Engineer: The target is a DUF4283 domain-containing protein from Acorus, possibly just one domain of it.

Target sequence: MEQERLSSIPVWVRLPNLPLHLWEEDCLSRIGSTIGVPLYADSATLQCRRAAYARICVEVQASKALPDSFLVDIAPGRRETFKVDYD

Our starting minibinder, 65 residues long: PSKAEREAYARLQAFKDEVEALGGEVNANVLLDKKGRPRPLVIIEKEAPKENKAKVDALVDELMA

The predicted pose of the binder on its target:
């Protein structure tokens, strides 16, 4: 049996309702690095061709539970919880 | 990274340490707003015991004030 700890897999992550100013590559990378190892965003996200959600590929440990949401202070007095969906 | 960013990461580390002392676990990072100002991002990895929930909530409120 292969050691489960040594396994990592690419997972597509969808971030619905993420404000468009956070769709910059640096911001998406910081979000992704809080989940795993960020690999890339899809072209529709980088070109803002699809407003419904941002989509990024993140390498995660197969054994690790994946978060369903994250909390961000997006501006003074504006705390938001953003859902995280996985393909 | 900027001085403001380094100070933000230091605050996040202190926050993580305090949550851990209360029995929880978080992961955190900094996002930059439109003006380049650091904003905390938090993921709860492990909930603290119920008796410490209010203390953790207060720590989150302080972090995100």
């Amino acid at each position: 049996m292969e050691q489960e700890r040594l396994s990592s897999i690419p997972v597509w992550v969808r971030l619905p309702n993420l404000p468009l100013h956070l769709w910059e590559e640096d911001c998406l990378s910081r979000i992704g690095s809080t989940i795993g190892v960020p690999l890339y965003a899809d072209s529709a996200t980088l070109q803002c061709r699809r407003a419904a959600y941002a989509r990024i590929c993140v390498e995660v440990q197969a054994s690790k539970a994946l978060p369903d949401s994250f909390l961000v202070d997006i501006a003074p007095g504006r705390r938001e919880t953003f859902k995280v969906d996985y393909d | 990274p900027s001085k403001a960013e380094r100070e933000a990461y230091a605050r996040l580390q202190a926050f993580k340490d305090e949550v851990e002392a209360l029995g929880g676990e978080v992961n955190a990072n900094v996002l930059l707003d439109k003006k380049g100002r650091p904003r905390p991002l938090v993921i709860i990895e492990k909930e603290a015991p119920k008796e410490n929930k209010a203390k953790v909530d207060a720590l989150v409120d302080e972090l995100m004030a």

Where does it sit?

Analyst: Across a helix and a neighbouring strand of the target. The binder's first strand lies against that helix, its second pairs with the target strand through backbone hydrogen bonds, and its last helix rests alongside. All structures and binding outcomes here are computed, not measured.

Engineer: Taking the start as the current lead, is the L41F+V42I mutant predicted to lose or gain affinity?

Analyst: It loses affinity. In the second strand, binder L41 nestles among target I31, T34, F70 and V72, while binder V42 pairs with the backbone of target L71. The mutant has no reliable pose, so crowding by the larger side chains is only a guess.

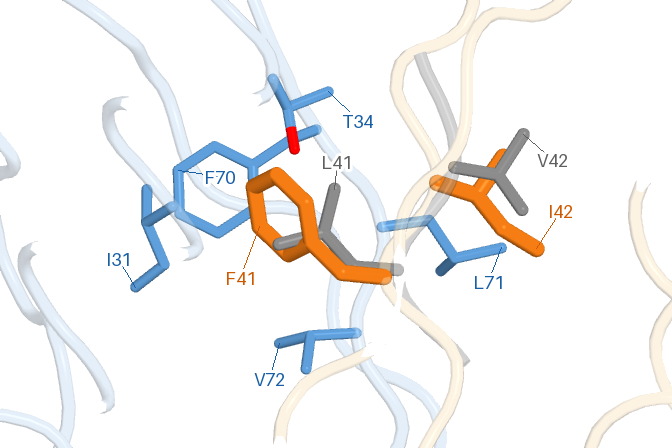
L41F+V42I, with old side chains in gray, new ones in orange, and target I31, T34, F70, L71 and V72 in blue. Only one of the repeated predictions is pictured each time, with dashes for its possible hydrogen bonds; some don't hold up in repeat predictions, and the text doesn't count them.

Engineer: Is modelled binding worse or better with P40H+M64F?

Analyst: Better, and this becomes the current lead. On the binder's last helix, F64 meets target L71, V72, D73 and R79 as methionine did, and its rigid ring may cover them better. Binder H40 still touches target D73 but lacks proline's backbone bond, and binder R39 loses its salt bridge there. Neither edit can take sole credit.

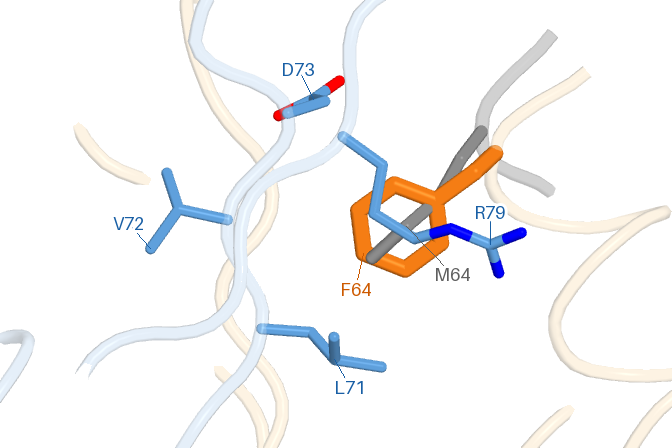
M64F beside target L71, V72, D73 and R79.

Engineer: What is the expected affinity change for E25W+L31R+L41Q?

Analyst: A large decrease. Binder L31 lies against target C27, R30 and I31, binder L41 grazes target L71 and V72, and binder E25 has no lasting contact. The mutant cannot be placed with confidence. Putting polar groups where leucines shelter greasy surface is a plausible cause.

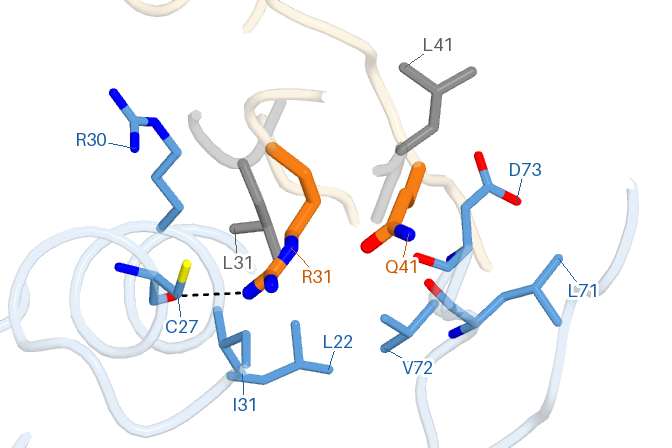
L31R+L41Q near target C27, R30, I31, L71 and V72.

Engineer: Briefly, what is the predicted binding consequence of L31I+H40Y?

Analyst: Steep decline. Isoleucine keeps target R30 but misses target C27 and I31, perhaps because it branches closer to the backbone than leucine. Binder Y40 trades packing against target D73 for a backbone hydrogen bond.

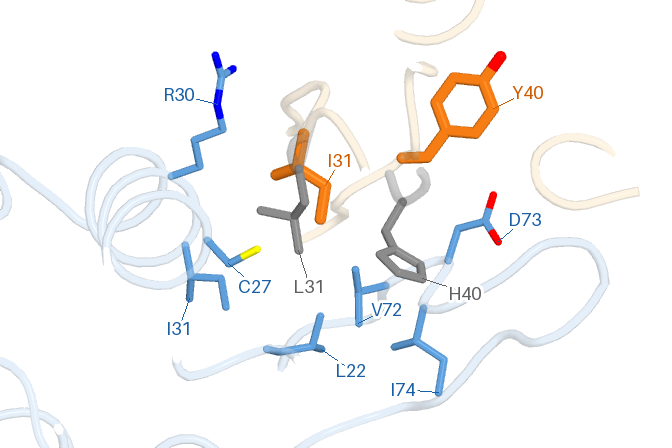
L31I+H40Y with target C27, R30, I31 and D73.

Engineer: Does E5V+L31Y+L32V lose or gain predicted affinity against the current lead?

Analyst: It loses a great deal. All three original residues meet target R30, although binder E5, on the first helix, only brushes it. No dependable pose emerges. Tyrosine may be too bulky for the spot binder L31 fills on the target helix.

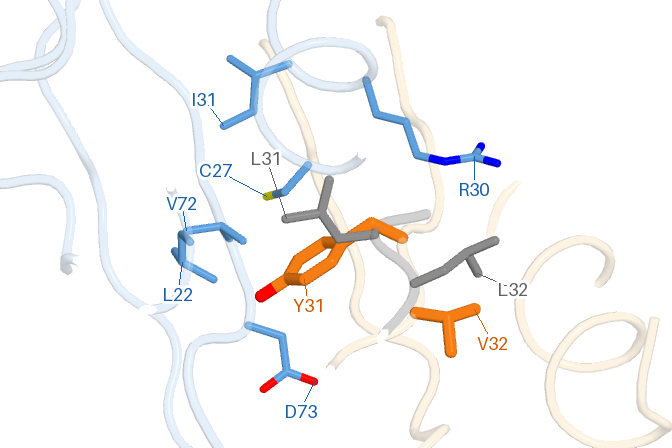
L31Y+L32V near target C27, R30 and I31.

Engineer: Is computed binding worse or better with K34L+I43Y?

Analyst: Worse. In the binder's loop, K34 only skims target E24, whereas leucine rests on target H21 and E24. At binder position 43, a faint touch on target F70 gives way to packing against target P67. These added contacts don't explain the loss.

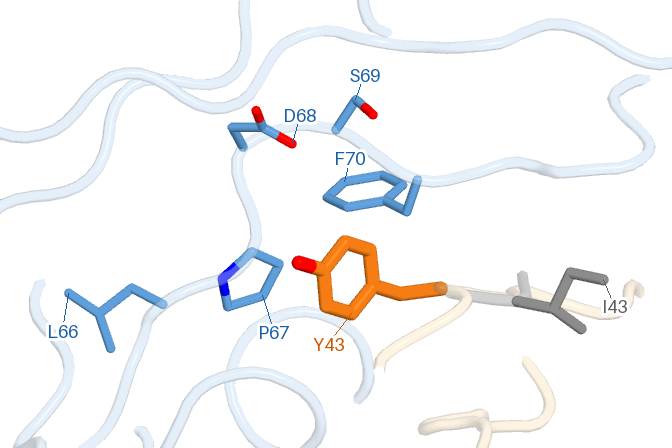
I43Y near target P67 and F70, with the old binder laid onto the new pose.

Engineer: What affinity change is expected for N29D+L41I+I43V?

Analyst: An increase, so all three edits enter the current lead. Binder D29 keeps the hydrogen bond to target S33, and its negative charge adds a salt bridge with target R30. Binder positions 41 and 43, only loosely engaged before, now settle in: isoleucine against target R30, I31, T34 and V72, valine against target T34, P67 and F70. Both side chains favor strands and may seat this one better, though no edit is isolated.

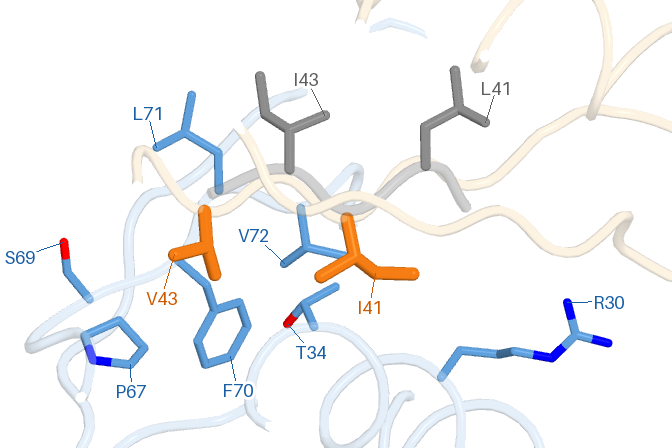
L41I+I43V with target R30, T34, P67, F70 and V72, the old binder laid onto the new pose.

Engineer: Give me the modelled effect of P1M+K46Q+D57E on binding.

Analyst: Decline. None of the original residues holds the target steadily. Binder E57 and E5 gain salt bridges to target R79 and R30 respectively, but binder R37 leaves target P76, and binder R39 leaves target L22 and V72. Exposed charge pairs may not repay that lost packing.

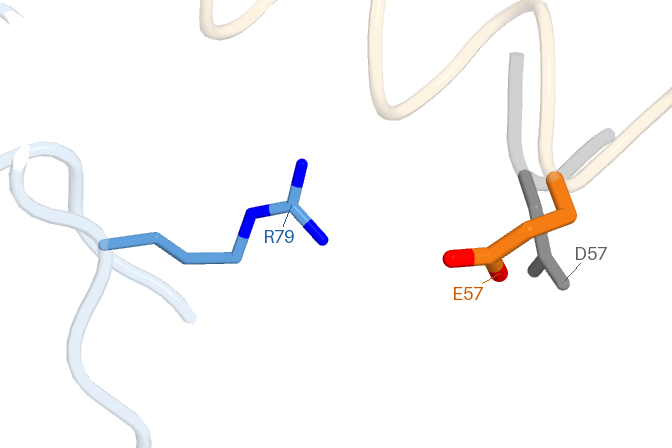
D57E beside target R79.

Engineer: Is D29R+R37Y predicted to lose or gain affinity?

Analyst: It loses heavily. Binder R29 still hydrogen-bonds to target S33, but the salt bridge with target R30 becomes a meeting of positive charges, which probably repel. Binder Y37 also gives up arginine's contact with target P76.

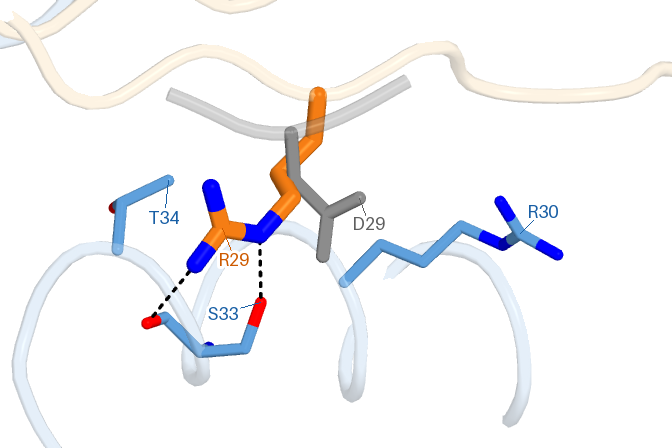
D29R with target R30, S33 and T34.

Engineer: Should we expect worse or better binding with R37L+V60F+F64N?

Analyst: Far worse. Binder F60 reaches target L71 and R79 more fully than valine, but binder L37 lets go of target P76. Binder N64 retains only target D73 from the ring's patch, adding a backbone bond to target G77. A small polar amide seems a poor substitute for that broad cover.

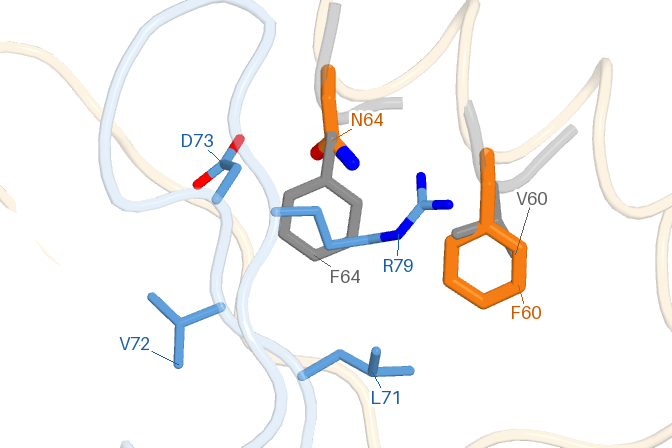
V60F+F64N beside target L71, V72, D73 and R79.

Engineer: What is the expected affinity change for N27M+D61F?

Analyst: A large decrease. Binder M27 still touches target T34 but lacks asparagine's hydrogen bond to its backbone. On the last helix, binder F61 hardly reaches target R79, where aspartate makes a salt bridge. Both edits remove polar links, and either could matter.

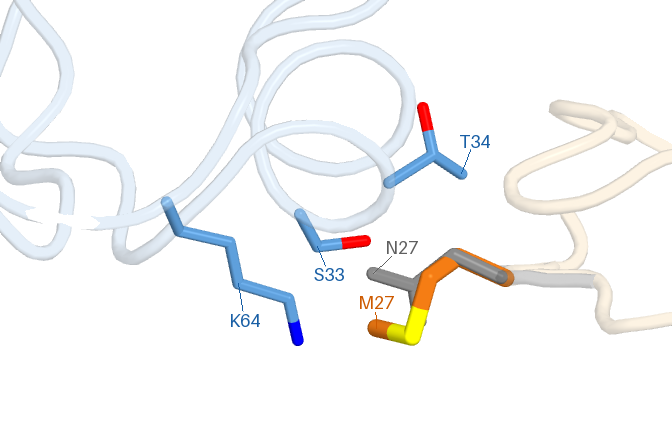
N27M near target S33, T34 and K64.

Engineer: What is the predicted binding consequence of R37N+K53R+D57E?

Analyst: Improvement. This mutant is now the current lead. Binder N37 rests on target P76 just as arginine did, and binder positions 53 and 57, on the last helix, have no steady target contact before or after. The contacts leave this gain unexplained.

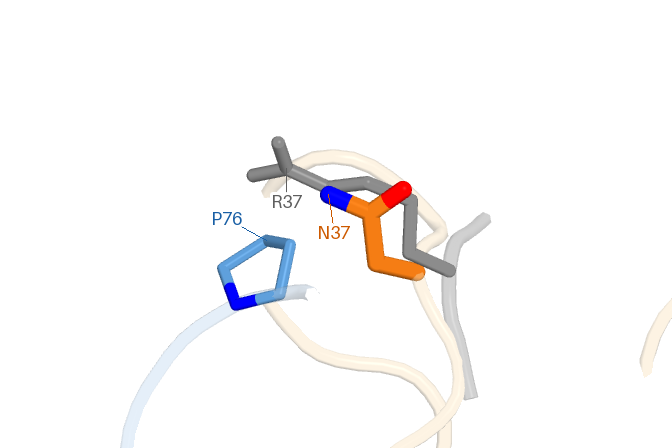
R37N beside target P76.

Engineer: Does N27H+L31Y+H40F lose or gain modelled affinity?

Analyst: It loses a lot. Binder H40 by now hydrogen-bonds to target D73 through both backbone and side chain, while phenylalanine merely grazes that strand. Binder H27 swaps the bond to target T34's backbone for one to target K64, and binder Y31 loses target D26. Weaker strand pairing may be part of the cost.

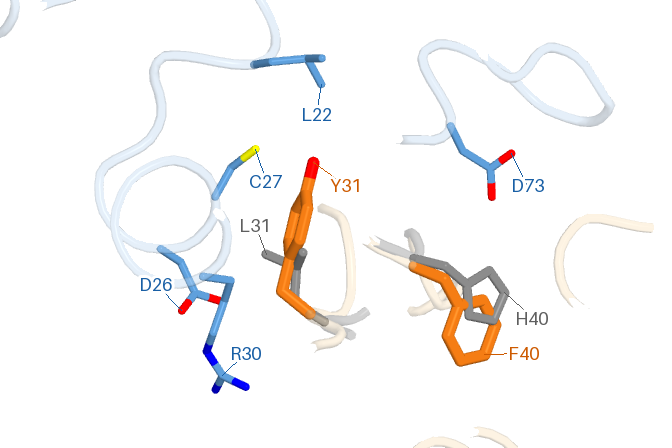
L31Y+H40F with target D26, C27, R30 and D73.

Engineer: Is predicted binding worse or better with N27I+F64Y+A65V?

Analyst: Much worse. Binder Y64 keeps the ring's contacts and adds a hydrogen bond to target L71's backbone, and the binder's final residue stays clear of the target. However, binder I27 cannot bond to target T34's backbone, and binder D29 loses its bond to target S33. That suggests a looser hold on the target helix, without clearing tyrosine.

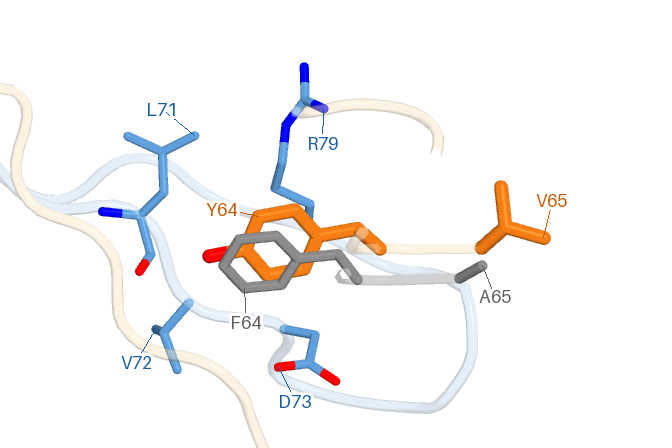
F64Y+A65V near target L71, V72, D73 and R79.

Engineer: What affinity change is expected for A28R+D29G+F64R?

Analyst: A large decrease, with no trustworthy pose. Binder A28 only brushes target T34, but glycine removes the side chain that engages target R30 and S33. Arginine at binder position 64 would also bring positive charge near target R79, a likely penalty.

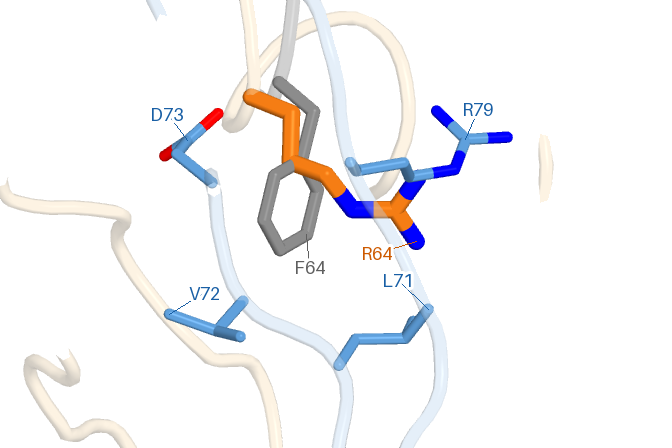
F64R with target L71, V72, D73 and R79, the mutant laid onto the earlier design's pose.

Engineer: Sum up the computed effect of D29W+K34H+F64E on binding.

Analyst: Sharp decline. In the current lead, binder D29 and K34 form salt bridges with target R30 and E24 respectively, and binder F64 covers the target strand. The edits probably undermine both charge pairing and nonpolar cover, though the mutant's placement is too uncertain to tell.

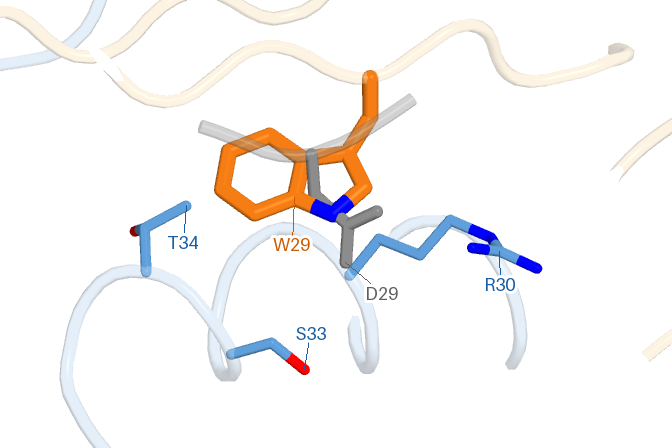
D29W near target R30, S33 and T34.

Engineer: Is A28E+L31Q+A65G expected to lose or gain affinity?

Analyst: It loses substantially, and no clear pose is found. The two alanines make little or no target contact, while binder L31 lies against target D26, C27 and R30. Polar glutamine is a reasonable suspect, but the other edits might disturb the binder's own fold.

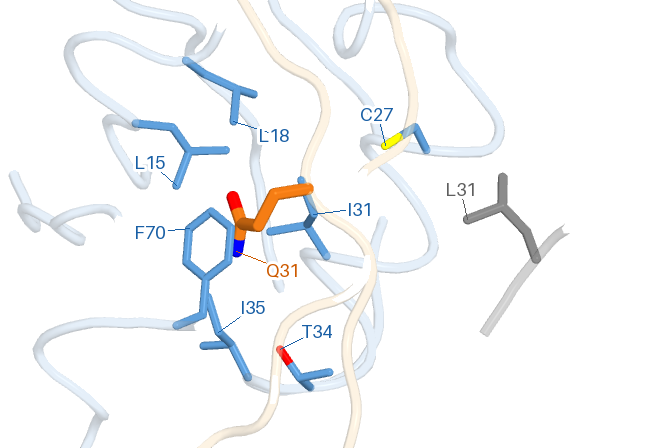
L31Q with target L15, L18, C27 and I31, the mutant laid onto the earlier design's pose.

Engineer: Is modelled binding worse or better with K46Q+A48V?

Analyst: Far worse. Neither position, in the second strand and the loop after it, holds the target before or after. Elsewhere, binder N27 loses its bond to target T34, binder L31 leaves target D26, and binder N37 leaves target P76, while some new packing appears. The effect seems indirect.

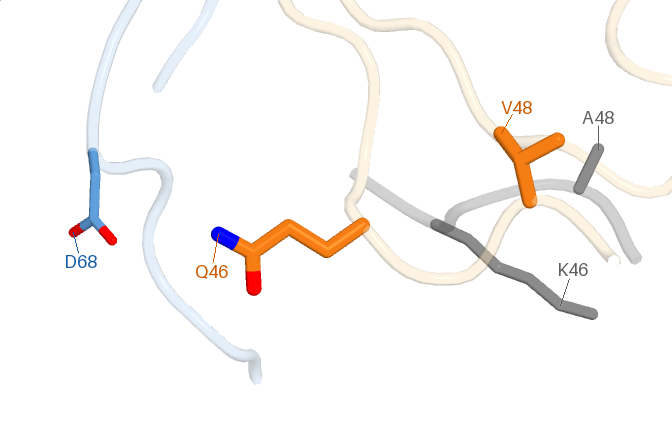
K46Q+A48V with target D68, the old binder laid onto the new pose.

Engineer: What is the expected affinity change for V30D+V43Y+F64Y?

Analyst: A large decrease. Binder V30 bonds through its backbone to target R30, binder V43 fits against target T34, P67 and F70, and binder F64 lies over the target strand. The mutant has no reliable pose. Aspartate may destabilize the first strand, or tyrosine may overfill position 43, where it also accompanies an earlier loss.

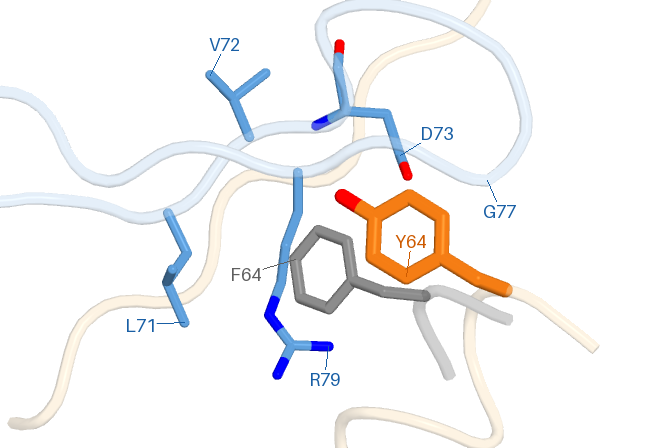
F64Y near target L71, V72, D73 and R79, the mutant laid onto the earlier design's pose.

Engineer: Which design comes out best overall?

Analyst: The current lead, carrying N29D+R37N+P40H+L41I+I43V+K53R+D57E+M64F. It is predicted to bind far better than the start, with a confidently modelled interface.

Its sequence: PSKAEREAYARLQAFKDEVEALGGEVNADVLLDKKGNPRHIVVIEKEAPKENRAKVEALVDELFA

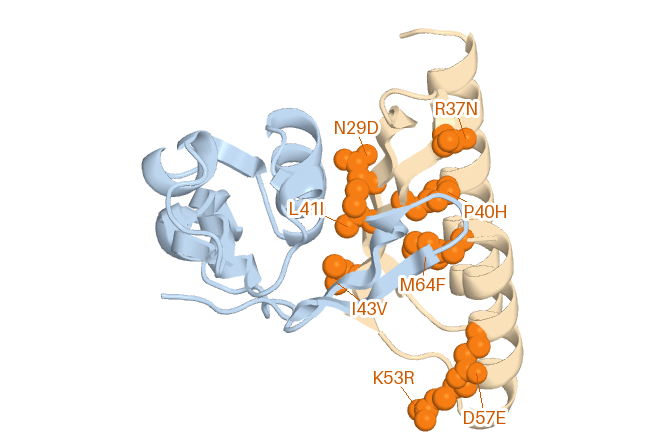
The final complex, with the target pale blue, the binder pale orange, and side chains that differ from the start as orange spheres.

Engineer: So what does this target want from a binder?

Analyst: The predictions favor a hold on both its helix and its strand. At the helix, they favor binder N27 bonding to target T34's backbone, an acid at binder position 29 for target R30 and S33, and leucine at binder position 31. Every mutant replacing that leucine fares far worse, even with isoleucine.

Along the strand, they favor backbone pairing from binder H40 and V42 to target D73 and L71, with compact, branched binder I41 and V43 covering the surface around target T34 and F70. Phenylalanine at binder position 64 spans target L71, V72, D73 and R79. At the edges, binder D61 and K34 complement the charges of target R79 and E24.

The predictions disfavor mutants with aromatics at binder positions 41 or 43, polar replacements at 31, 41 or 64, or loss of the polar partners at 27, 29, 40 and 61. Even edits away from the interface can matter. Since every mutant combines edits, each single-position preference remains an inference.